The first thing to notice on this target is a histidine. It is the only residue of the binding site that comes from a strand; everything else is supplied by helices and loops. Around it lie a proline-rich loop, a glycine-rich loop and a helix with a greasy face. The target is an OmpA-like domain-containing protein from Thauera, a member of a family best known for binding peptidoglycan.

Target sequence: MPSLAEEPVAVIELPPIADSLSPEMTARLREVAEAAKADERVTLSLEGFVPDGGSPQLNIGLAEQSLMVVRKQLIAMRVPVGRIQIIPFGEHHNRARSPTNHWVEIYVRVRDR

Starting minibinder, 71 residues: MESPKERLRRLVRRYLPDDPEAQAFDIDELSDSDAKFMARQIEIVEEGGEDDEAVAEALLTLIRYERAARQ

The predicted pose of the binder on its target:
């Protein structure tokens, strides 16, 4: 049976405008980083989102803020920068994960070679 | 009752009373919806138990993102 939807391997939540991750989210991110480093073919695709209510352009900026925090942590965990891609969507697609937190969805992409 | 813009002005006075950038921020040009969203983001930061300096820094950062969004 074919999958009708792709699911992220992790969802990292942050308070609004946070400059760091909670210990819980750091531990979850470390698991993702170790799995990615174990397979040289892996690229991580990070998608950033905010709750409903903001303007589209503000939401993109806030998503970028959260993405930079997560990306910085992945780099500190020694994931090569070239294996991290970010996409600041801002507005979510009918998938509000939190009424208050911002969040980053992490997807694994595997290179054929 | 306190309008969204009045809520946001109160937060600016509370946390950034002497910050020239924050004082120059034109809240009147915001829609009520945008002011409400901004105020709510900072209220969530307050509810997280951050000290006043951290809330002030978050508010100033939020103001800077809103100004950039208007470009």

That histidine is the target's His102, and in the starting model the binder's Gln41 hydrogen-bonded to it while resting on the target's Pro16. Two binder helices, the third and fourth, made the interface. On helix 3, Phe37 lay over the target's Asp52, Gly53, Gly54, Leu58 and Leu62, and Ile44 sat against Pro16 and Thr100. On helix 4, Ala58, Thr61 and Leu62 met the target's Ile17, Tyr65 reached Gln65, and Ala69 lay near Gln57 and Leu58.

Everything here, structures and rankings alike, came from computed interface scores; nothing was tested at the bench. Each mutant was built on the incumbent, the best design so far, and replaced it only if it ranked better.

## Mutant 1: Ser33→Pro + Phe37→Glu

This mutant ranked far worse than the incumbent, so the starting design stayed in place. Both edits were on helix 3. Ser33 had only grazed the target's Gly53, whereas Phe37 covered the glycine loop and the target's Leu58 and Leu62. The model could not place the mutant with confidence, so its new contacts are unknown. A likely reason is that Glu37 put a negative charge where a greasy ring had been, close to the target's own Asp52, though Pro33 may have contributed.

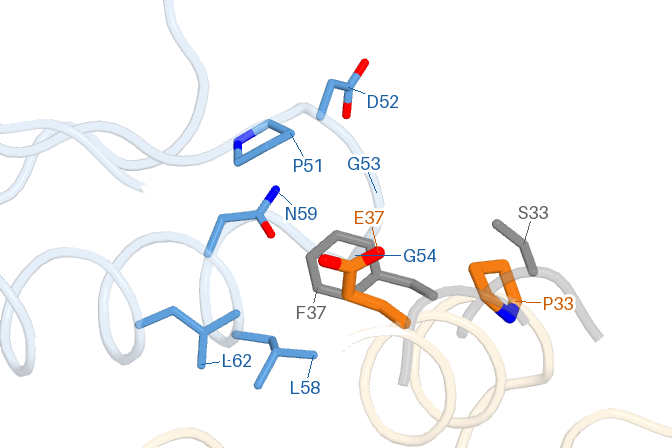
Binder edits Phe37→Glu and Ser33→Pro near target residues Asp52, Gly53, Leu58 and Leu62, with the old side chains gray, the new ones orange and the target's residues blue. The close-ups each come from a single predicted structure, whose polar contacts are dashed; only those that persist from model to model count as bonds in the text.

## Mutant 2: Ala58→Tyr + Thr61→Leu

The pair scored far below the incumbent, which was kept. Both positions, on helix 4, had touched the target's Ile17. Tyr58 now reached Pro16, Ile17 and the target's Leu62, while Leu61 moved to Gln65. Yet the binder's Gln41 lost both Pro16 and its hydrogen bond to His102. The added bulk probably disturbed that neighboring contact, and the new packing did not make up for it.

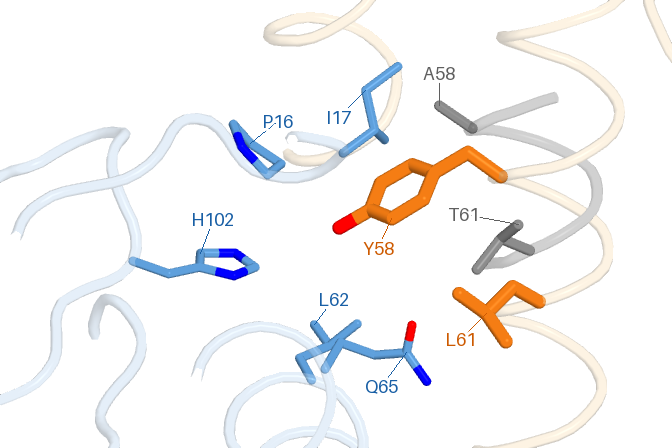
Binder edits Ala58→Tyr and Thr61→Leu near target residues Pro16, Ile17, Leu62, Gln65 and His102.

## Mutant 3: Gln41→Arg + Ala58→Gly

Here too the predicted binding was much weaker, and the incumbent did not change. Gln41 had paired with the target's His102 and rested on Pro16; Ala58 had touched Ile17. No trustworthy placement came out for the mutant. Arg41 was larger and charged, and Gly58 had no side chain to offer Ile17, so either edit could have hurt.

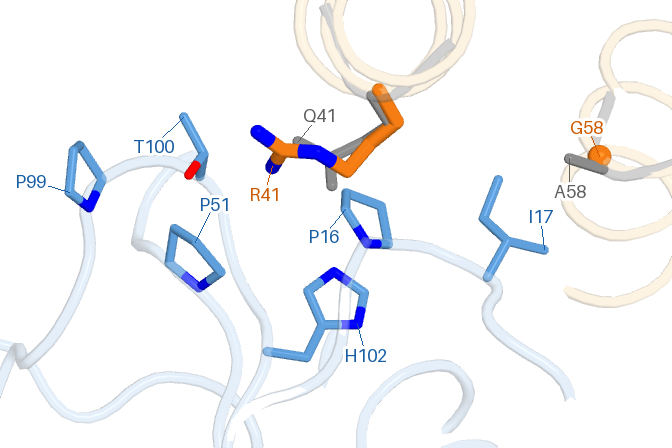
Binder edits Gln41→Arg and Ala58→Gly near target residues Pro16, Ile17, Thr100 and His102.

## Mutant 4: Phe37→Val + Glu66→Ile

Far worse again than the incumbent, which stayed the starting design. Val37 kept only the target's Gly53 and Leu58, giving up Asp52, Gly54 and Leu62. Ile66, on helix 4, gained packing on Leu58, which Glu66 had only brushed, and the binder's Asp34 picked up hydrogen bonds to Ser55. The binder's Tyr65 lost its contact with the target's Leu62. Valine was probably too small to cover what the phenylalanine ring had covered.

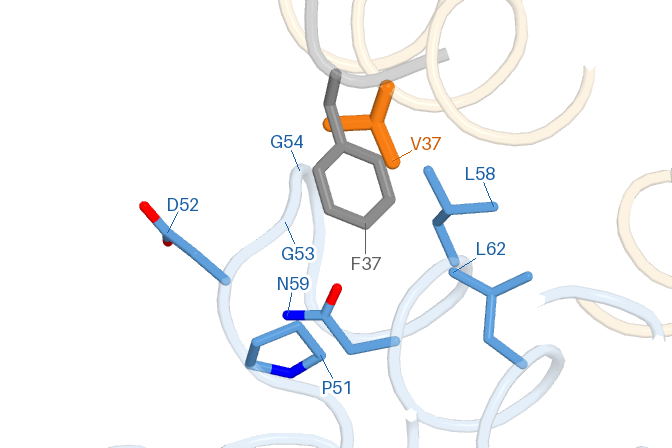
Binder edit Phe37→Val near target residues Asp52, Gly53, Gly54, Leu58 and Leu62.

## Mutant 5: Ala58→Gln + Tyr65→Phe

This mutant was predicted to bind far more weakly, and the incumbent held. Tyr65 had packed on the target's Gly61, Leu62 and Gln65 and hydrogen-bonded to Gln65. Phenylalanine keeps the ring but lacks the hydroxyl, so it could not replace that bond. Gln58 also put a longer, polar chain where alanine had met Ile17. With the mutant's pose uncertain, the two effects cannot be separated.

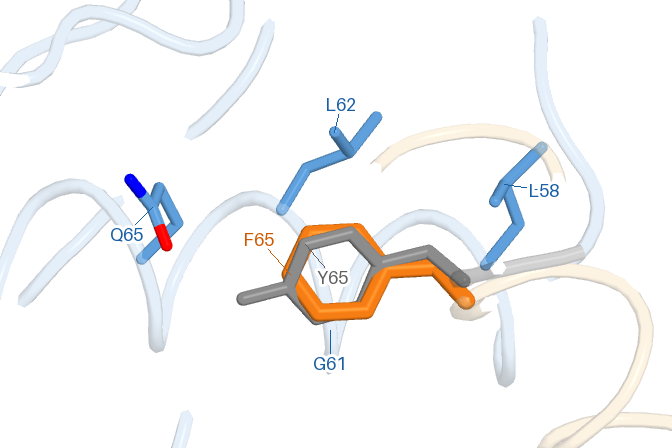
Binder edit Tyr65→Phe near target residues Leu58, Gly61, Leu62 and Gln65.

## Mutant 6: Asp34→Tyr + Ile44→Asn

The score fell far below the incumbent's, and nothing was carried forward. Asp34 had made only marginal contact with the target's Ser55, while Ile44 had been firmly against Pro16 and Thr100. The mutant's own contacts could not be modelled reliably. Asparagine is polar and probably suited Pro16 less well than isoleucine did, though Tyr34 was a large change too.

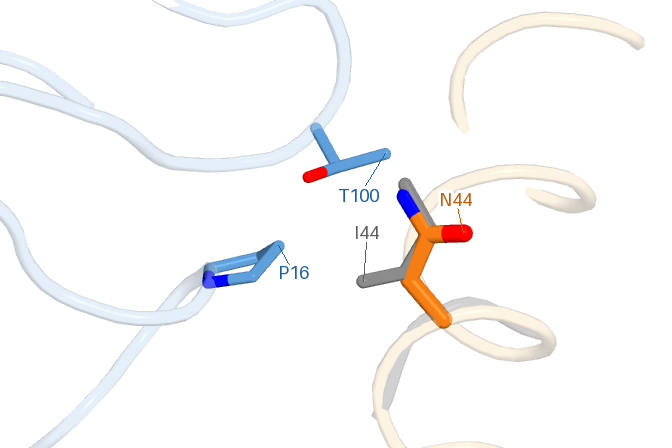
Binder edit Ile44→Asn, laid onto the earlier design's pose, near target residues Pro16 and Thr100.

## Mutant 7: Ile44→Asn + Ala58→Val

Asn44 returned with a different partner, and the mutant again ranked far worse; the starting design remained the incumbent. Val58 was greasy, like the alanine it replaced, but bulkier against the target's Ile17. The polar Asn44 is again a plausible cause, but the model gave no dependable contacts and neither edit was tested alone.

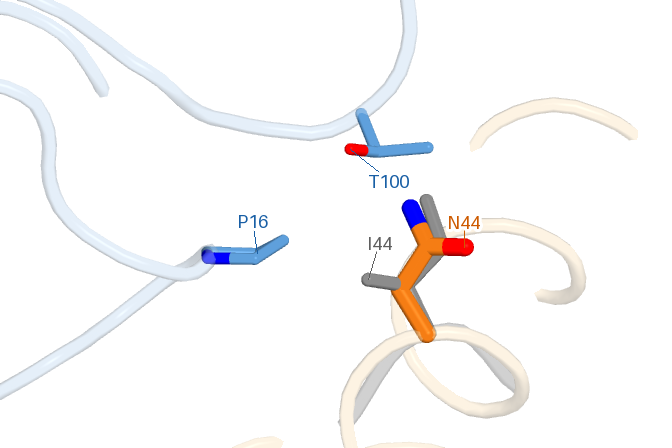
Binder edit Ile44→Asn, laid onto the earlier design's pose, near target residues Pro16 and Thr100.

## Mutant 8: Ser3→Thr + Ala54→Lys

This one ranked better and became the new incumbent, so Thr3 and Lys54 were carried forward. Residue 3, in a loop, had no steady contact with the target before or after. Ala54, on helix 4, had none either, but Lys54 formed a modelled salt bridge with the target's Asp19. That pairing of opposite charges is the likelier source of the gain, although Thr3 was not separated from it.

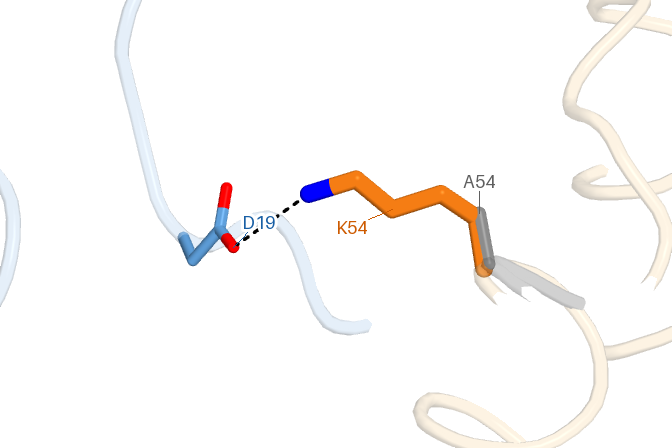
Binder edit Ala54→Lys near target residue Asp19.

## Mutant 9: Thr61→Val + Leu62→Gln

Measured against the new incumbent, this mutant scored far below, and the incumbent stayed. The binder's Leu62 had sat among the target's Ile17, Leu58 and Leu62, with Thr61 beside it on Ile17. Gln62 probably brought a polar group into that greasy cluster at a cost. Val61 may have mattered as well, and the mutant's pose was too uncertain to say.

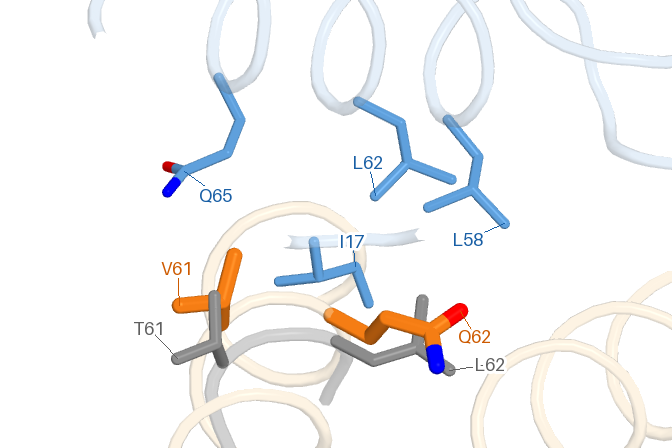
Binder edits Leu62→Gln and Thr61→Val near target residues Ile17, Leu58, Leu62 and Gln65.

## Mutant 10: Thr3→Ser + Ile44→Ala

Predicted binding dropped a long way, and the incumbent kept both Thr3 and Ile44. Ala44 still touched the target's Pro16 and Thr100, and the binder's Gln41 even gained a hydrogen bond to the backbone of Thr100. Elsewhere, the binder's Leu62 let go of Leu58, and Tyr65 lost its hydrogen bond to Gln65. Alanine is smaller and may have filled the space less well, but the contacts alone do not account for so large a fall.

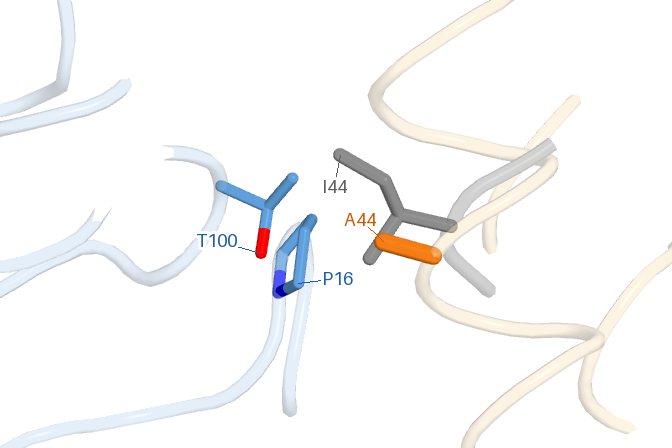
Binder edit Ile44→Ala near target residues Pro16 and Thr100.

## Mutant 11: Gln41→Met + Ile44→Phe

Another mutant far below the incumbent, which was unchanged. Methionine could still be greasy against the target's Pro16, but its side chain could not replace glutamine's hydrogen bond to His102. Phe44 was larger than isoleucine. No confident arrangement was found, so the loss cannot be assigned to one edit.

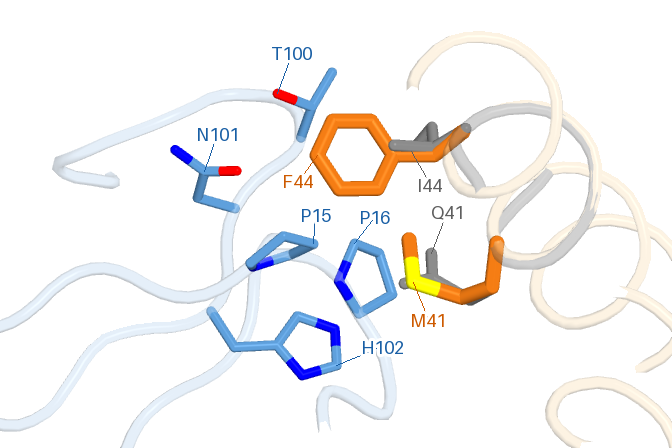
Binder edits Ile44→Phe and Gln41→Met, laid onto the earlier design's pose, near target residues Pro16, Thr100 and His102.

## Mutant 12: Ser33→Ala + Ile44→Leu

The mutant ranked far worse, and the incumbent was retained. Leu44 touched the same two target residues as Ile44, Pro16 and Thr100. Ala33 lost the faint contact with Gly53, while Asp34 gained a hydrogen bond to the backbone of Ser55. Leucine is as greasy as isoleucine but differently branched, so shape may have mattered; the listed contacts do not explain the result.

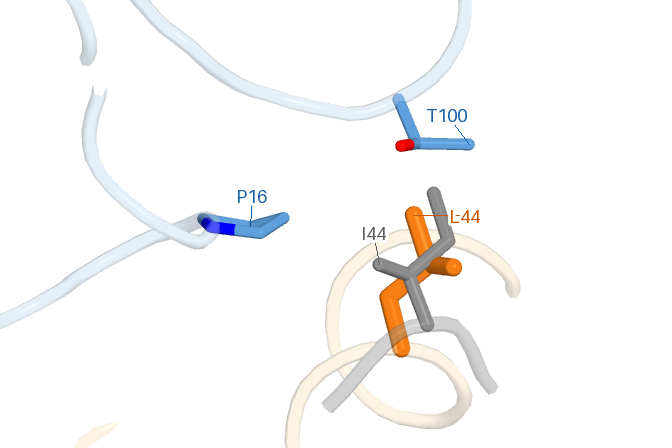
Binder edit Ile44→Leu near target residues Pro16 and Thr100.

## Mutant 13: Gln41→Tyr + Thr61→Val

Much weaker predicted binding once more, and no change of incumbent. Tyr41 had a hydroxyl that could in principle hydrogen-bond, but it was far bulkier than the glutamine that had met His102 and Pro16. That size is a possible cause. Val61 was present here as well, and the pose was unreliable.

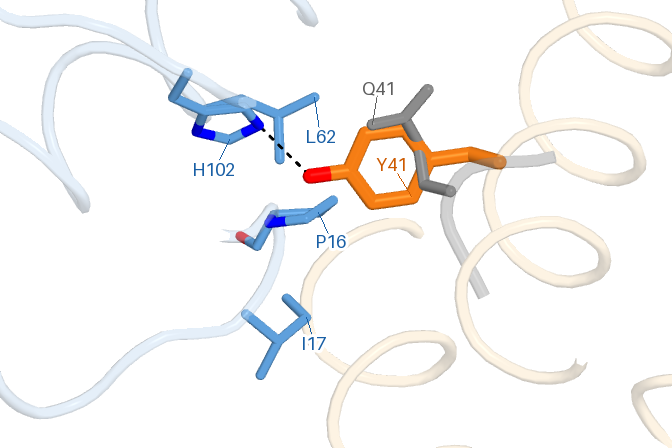
Binder edit Gln41→Tyr near target residues Pro16, Ile17, Leu62 and His102.

## Mutant 14: Asp34→Gln + Glu66→Phe

This pair scored far below the incumbent, which stayed. Both original residues had only marginal contacts, Asp34 with the target's Ser55 and Glu66 with Leu58. The edits removed two negative charges and added a large ring, but without a confident pose the contacts cannot show which change hurt.

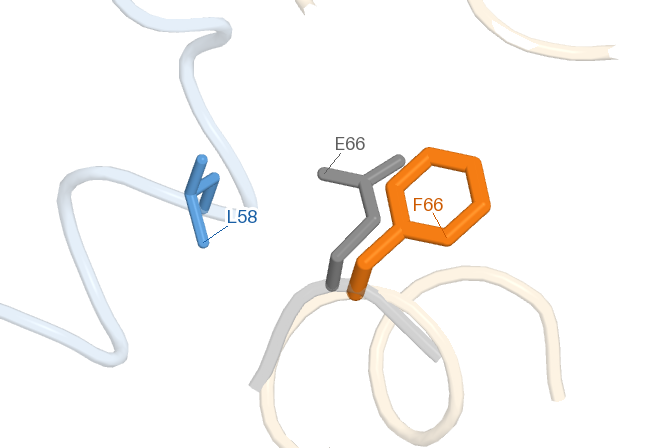
Binder edit Glu66→Phe, laid onto the earlier design's pose, near target residue Leu58.

## Mutant 15: Ile44→Lys + Glu66→Phe

Phe66 appeared again, now with Lys44, and the mutant ranked far worse; the incumbent was kept. A charged lysine probably made a poor substitute for isoleucine against the target's Pro16. Phe66 shares the doubt, since the mutant could not be placed securely.

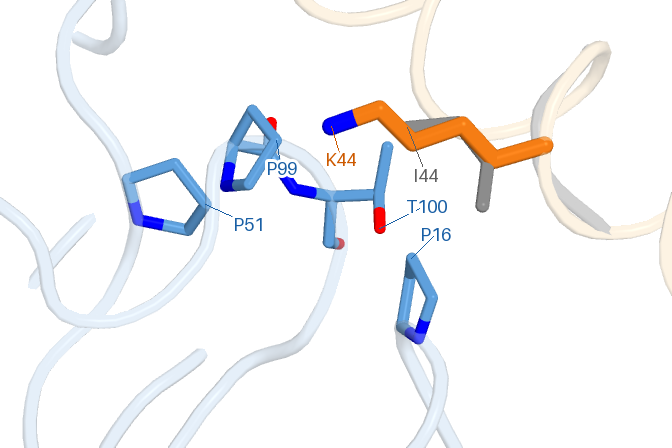
Binder edit Ile44→Lys, laid onto the earlier design's pose, near target residues Pro16 and Thr100.

## Mutant 16: Phe25→Tyr + Gly48→Leu

This mutant scored above the incumbent and replaced it, carrying Tyr25 and Leu48 forward. Residue 25, in a loop, had no steady target contact either way. Gly48, near the end of helix 3, had none, but Leu48 packed on the target's Pro15, a natural match of greasy surfaces and probably part of the gain. Asp34 also gained hydrogen bonds to Ser55 and its backbone, plus contact with Leu58. The binder's Leu62 lost Leu58 and Tyr65 lost its hydrogen bond to Gln65, the same two losses seen with Ala44, so those alone need not sink a design.

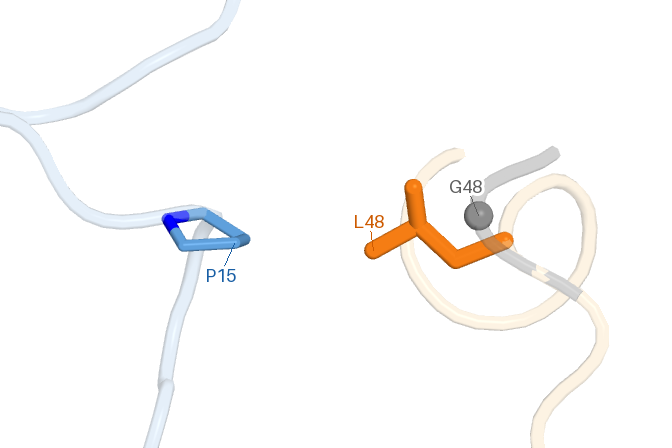
Binder edit Gly48→Leu near target residue Pro15.

## Mutant 17: Glu66→Tyr + Ala69→Tyr

The mutant was predicted to bind far more weakly than the incumbent, which kept Glu66 and Ala69. Tyr66 still packed on the target's Leu58. Tyr69 held Gln57 and added Ile60, Gly61 and Glu64, with a hydrogen bond to Glu64. More contacts, then, but a much lower rank: the contacts do not explain it, though two bulky rings may have carried a cost they do not show.

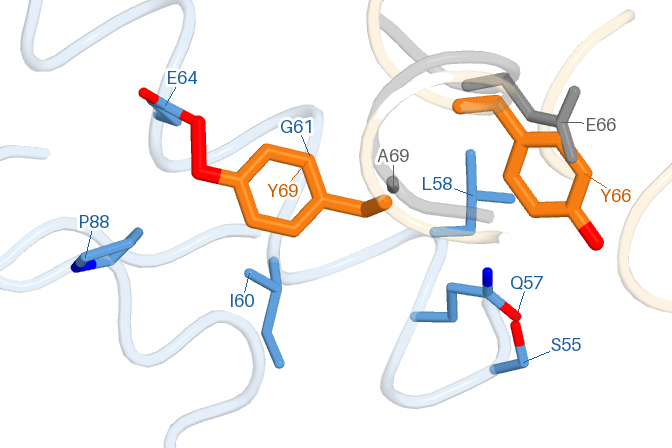
Binder edits Ala69→Tyr and Glu66→Tyr near target residues Gln57, Leu58, Gly61 and Glu64.

## The best design and what the target wants

The overall best was the sixteenth mutant, with Thr3, Tyr25, Leu48 and Lys54. It scored far above the starting design, and its interface was modelled with confidence.

Final sequence: METPKERLRRLVRRYLPDDPEAQAYDIDELSDSDAKFMARQIEIVEELGEDDEKVAEALLTLIRYERAARQ

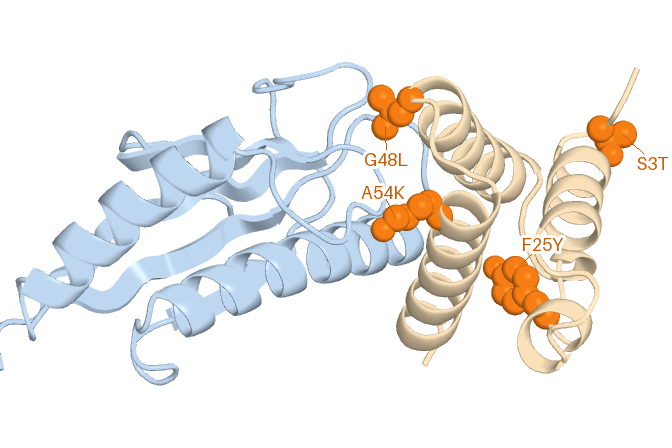
The whole final complex, with the target pale blue, the binder pale orange and the side chains that differ from the start shown as orange spheres.

The predictions favor a greasy helix 3 with one well-placed polar residue. Position 37 wants a large aromatic: Phe covered the glycine loop and the target's Leu58 and Leu62, while mutants with Glu or Val fell far behind. Position 41 wants Gln, for His102 and Pro16; Arg, Met and Tyr all appeared in failing pairs. Position 44 wants Ile itself against Pro16 and Thr100, since Asn, Ala, Phe, Leu and Lys all came with large losses. Leu at 48 looks useful against Pro15, and Asp at 34 can hydrogen-bond to Ser55.

On helix 4, the predictions favor small Ala at 58 and Thr at 61 against Ile17, a greasy Leu at 62, and Tyr at 65. Keeping Glu66 and Ala69 also looks sensible, as every mutant that changed them ranked far worse. Because edits came in pairs, much of this rests on suspicion rather than isolated proof.

Near Asp19, positive charge is favored. Lys54 arrived with a salt bridge there, although that bridge is not among the final model's contacts, and the binder's Glu57 still sits close to Asp19 with the same charge, a spot no mutant explored.

What to avoid, on these predictions, is polar or charged side chains in the greasy patches, and extra bulk added simply to gain contacts.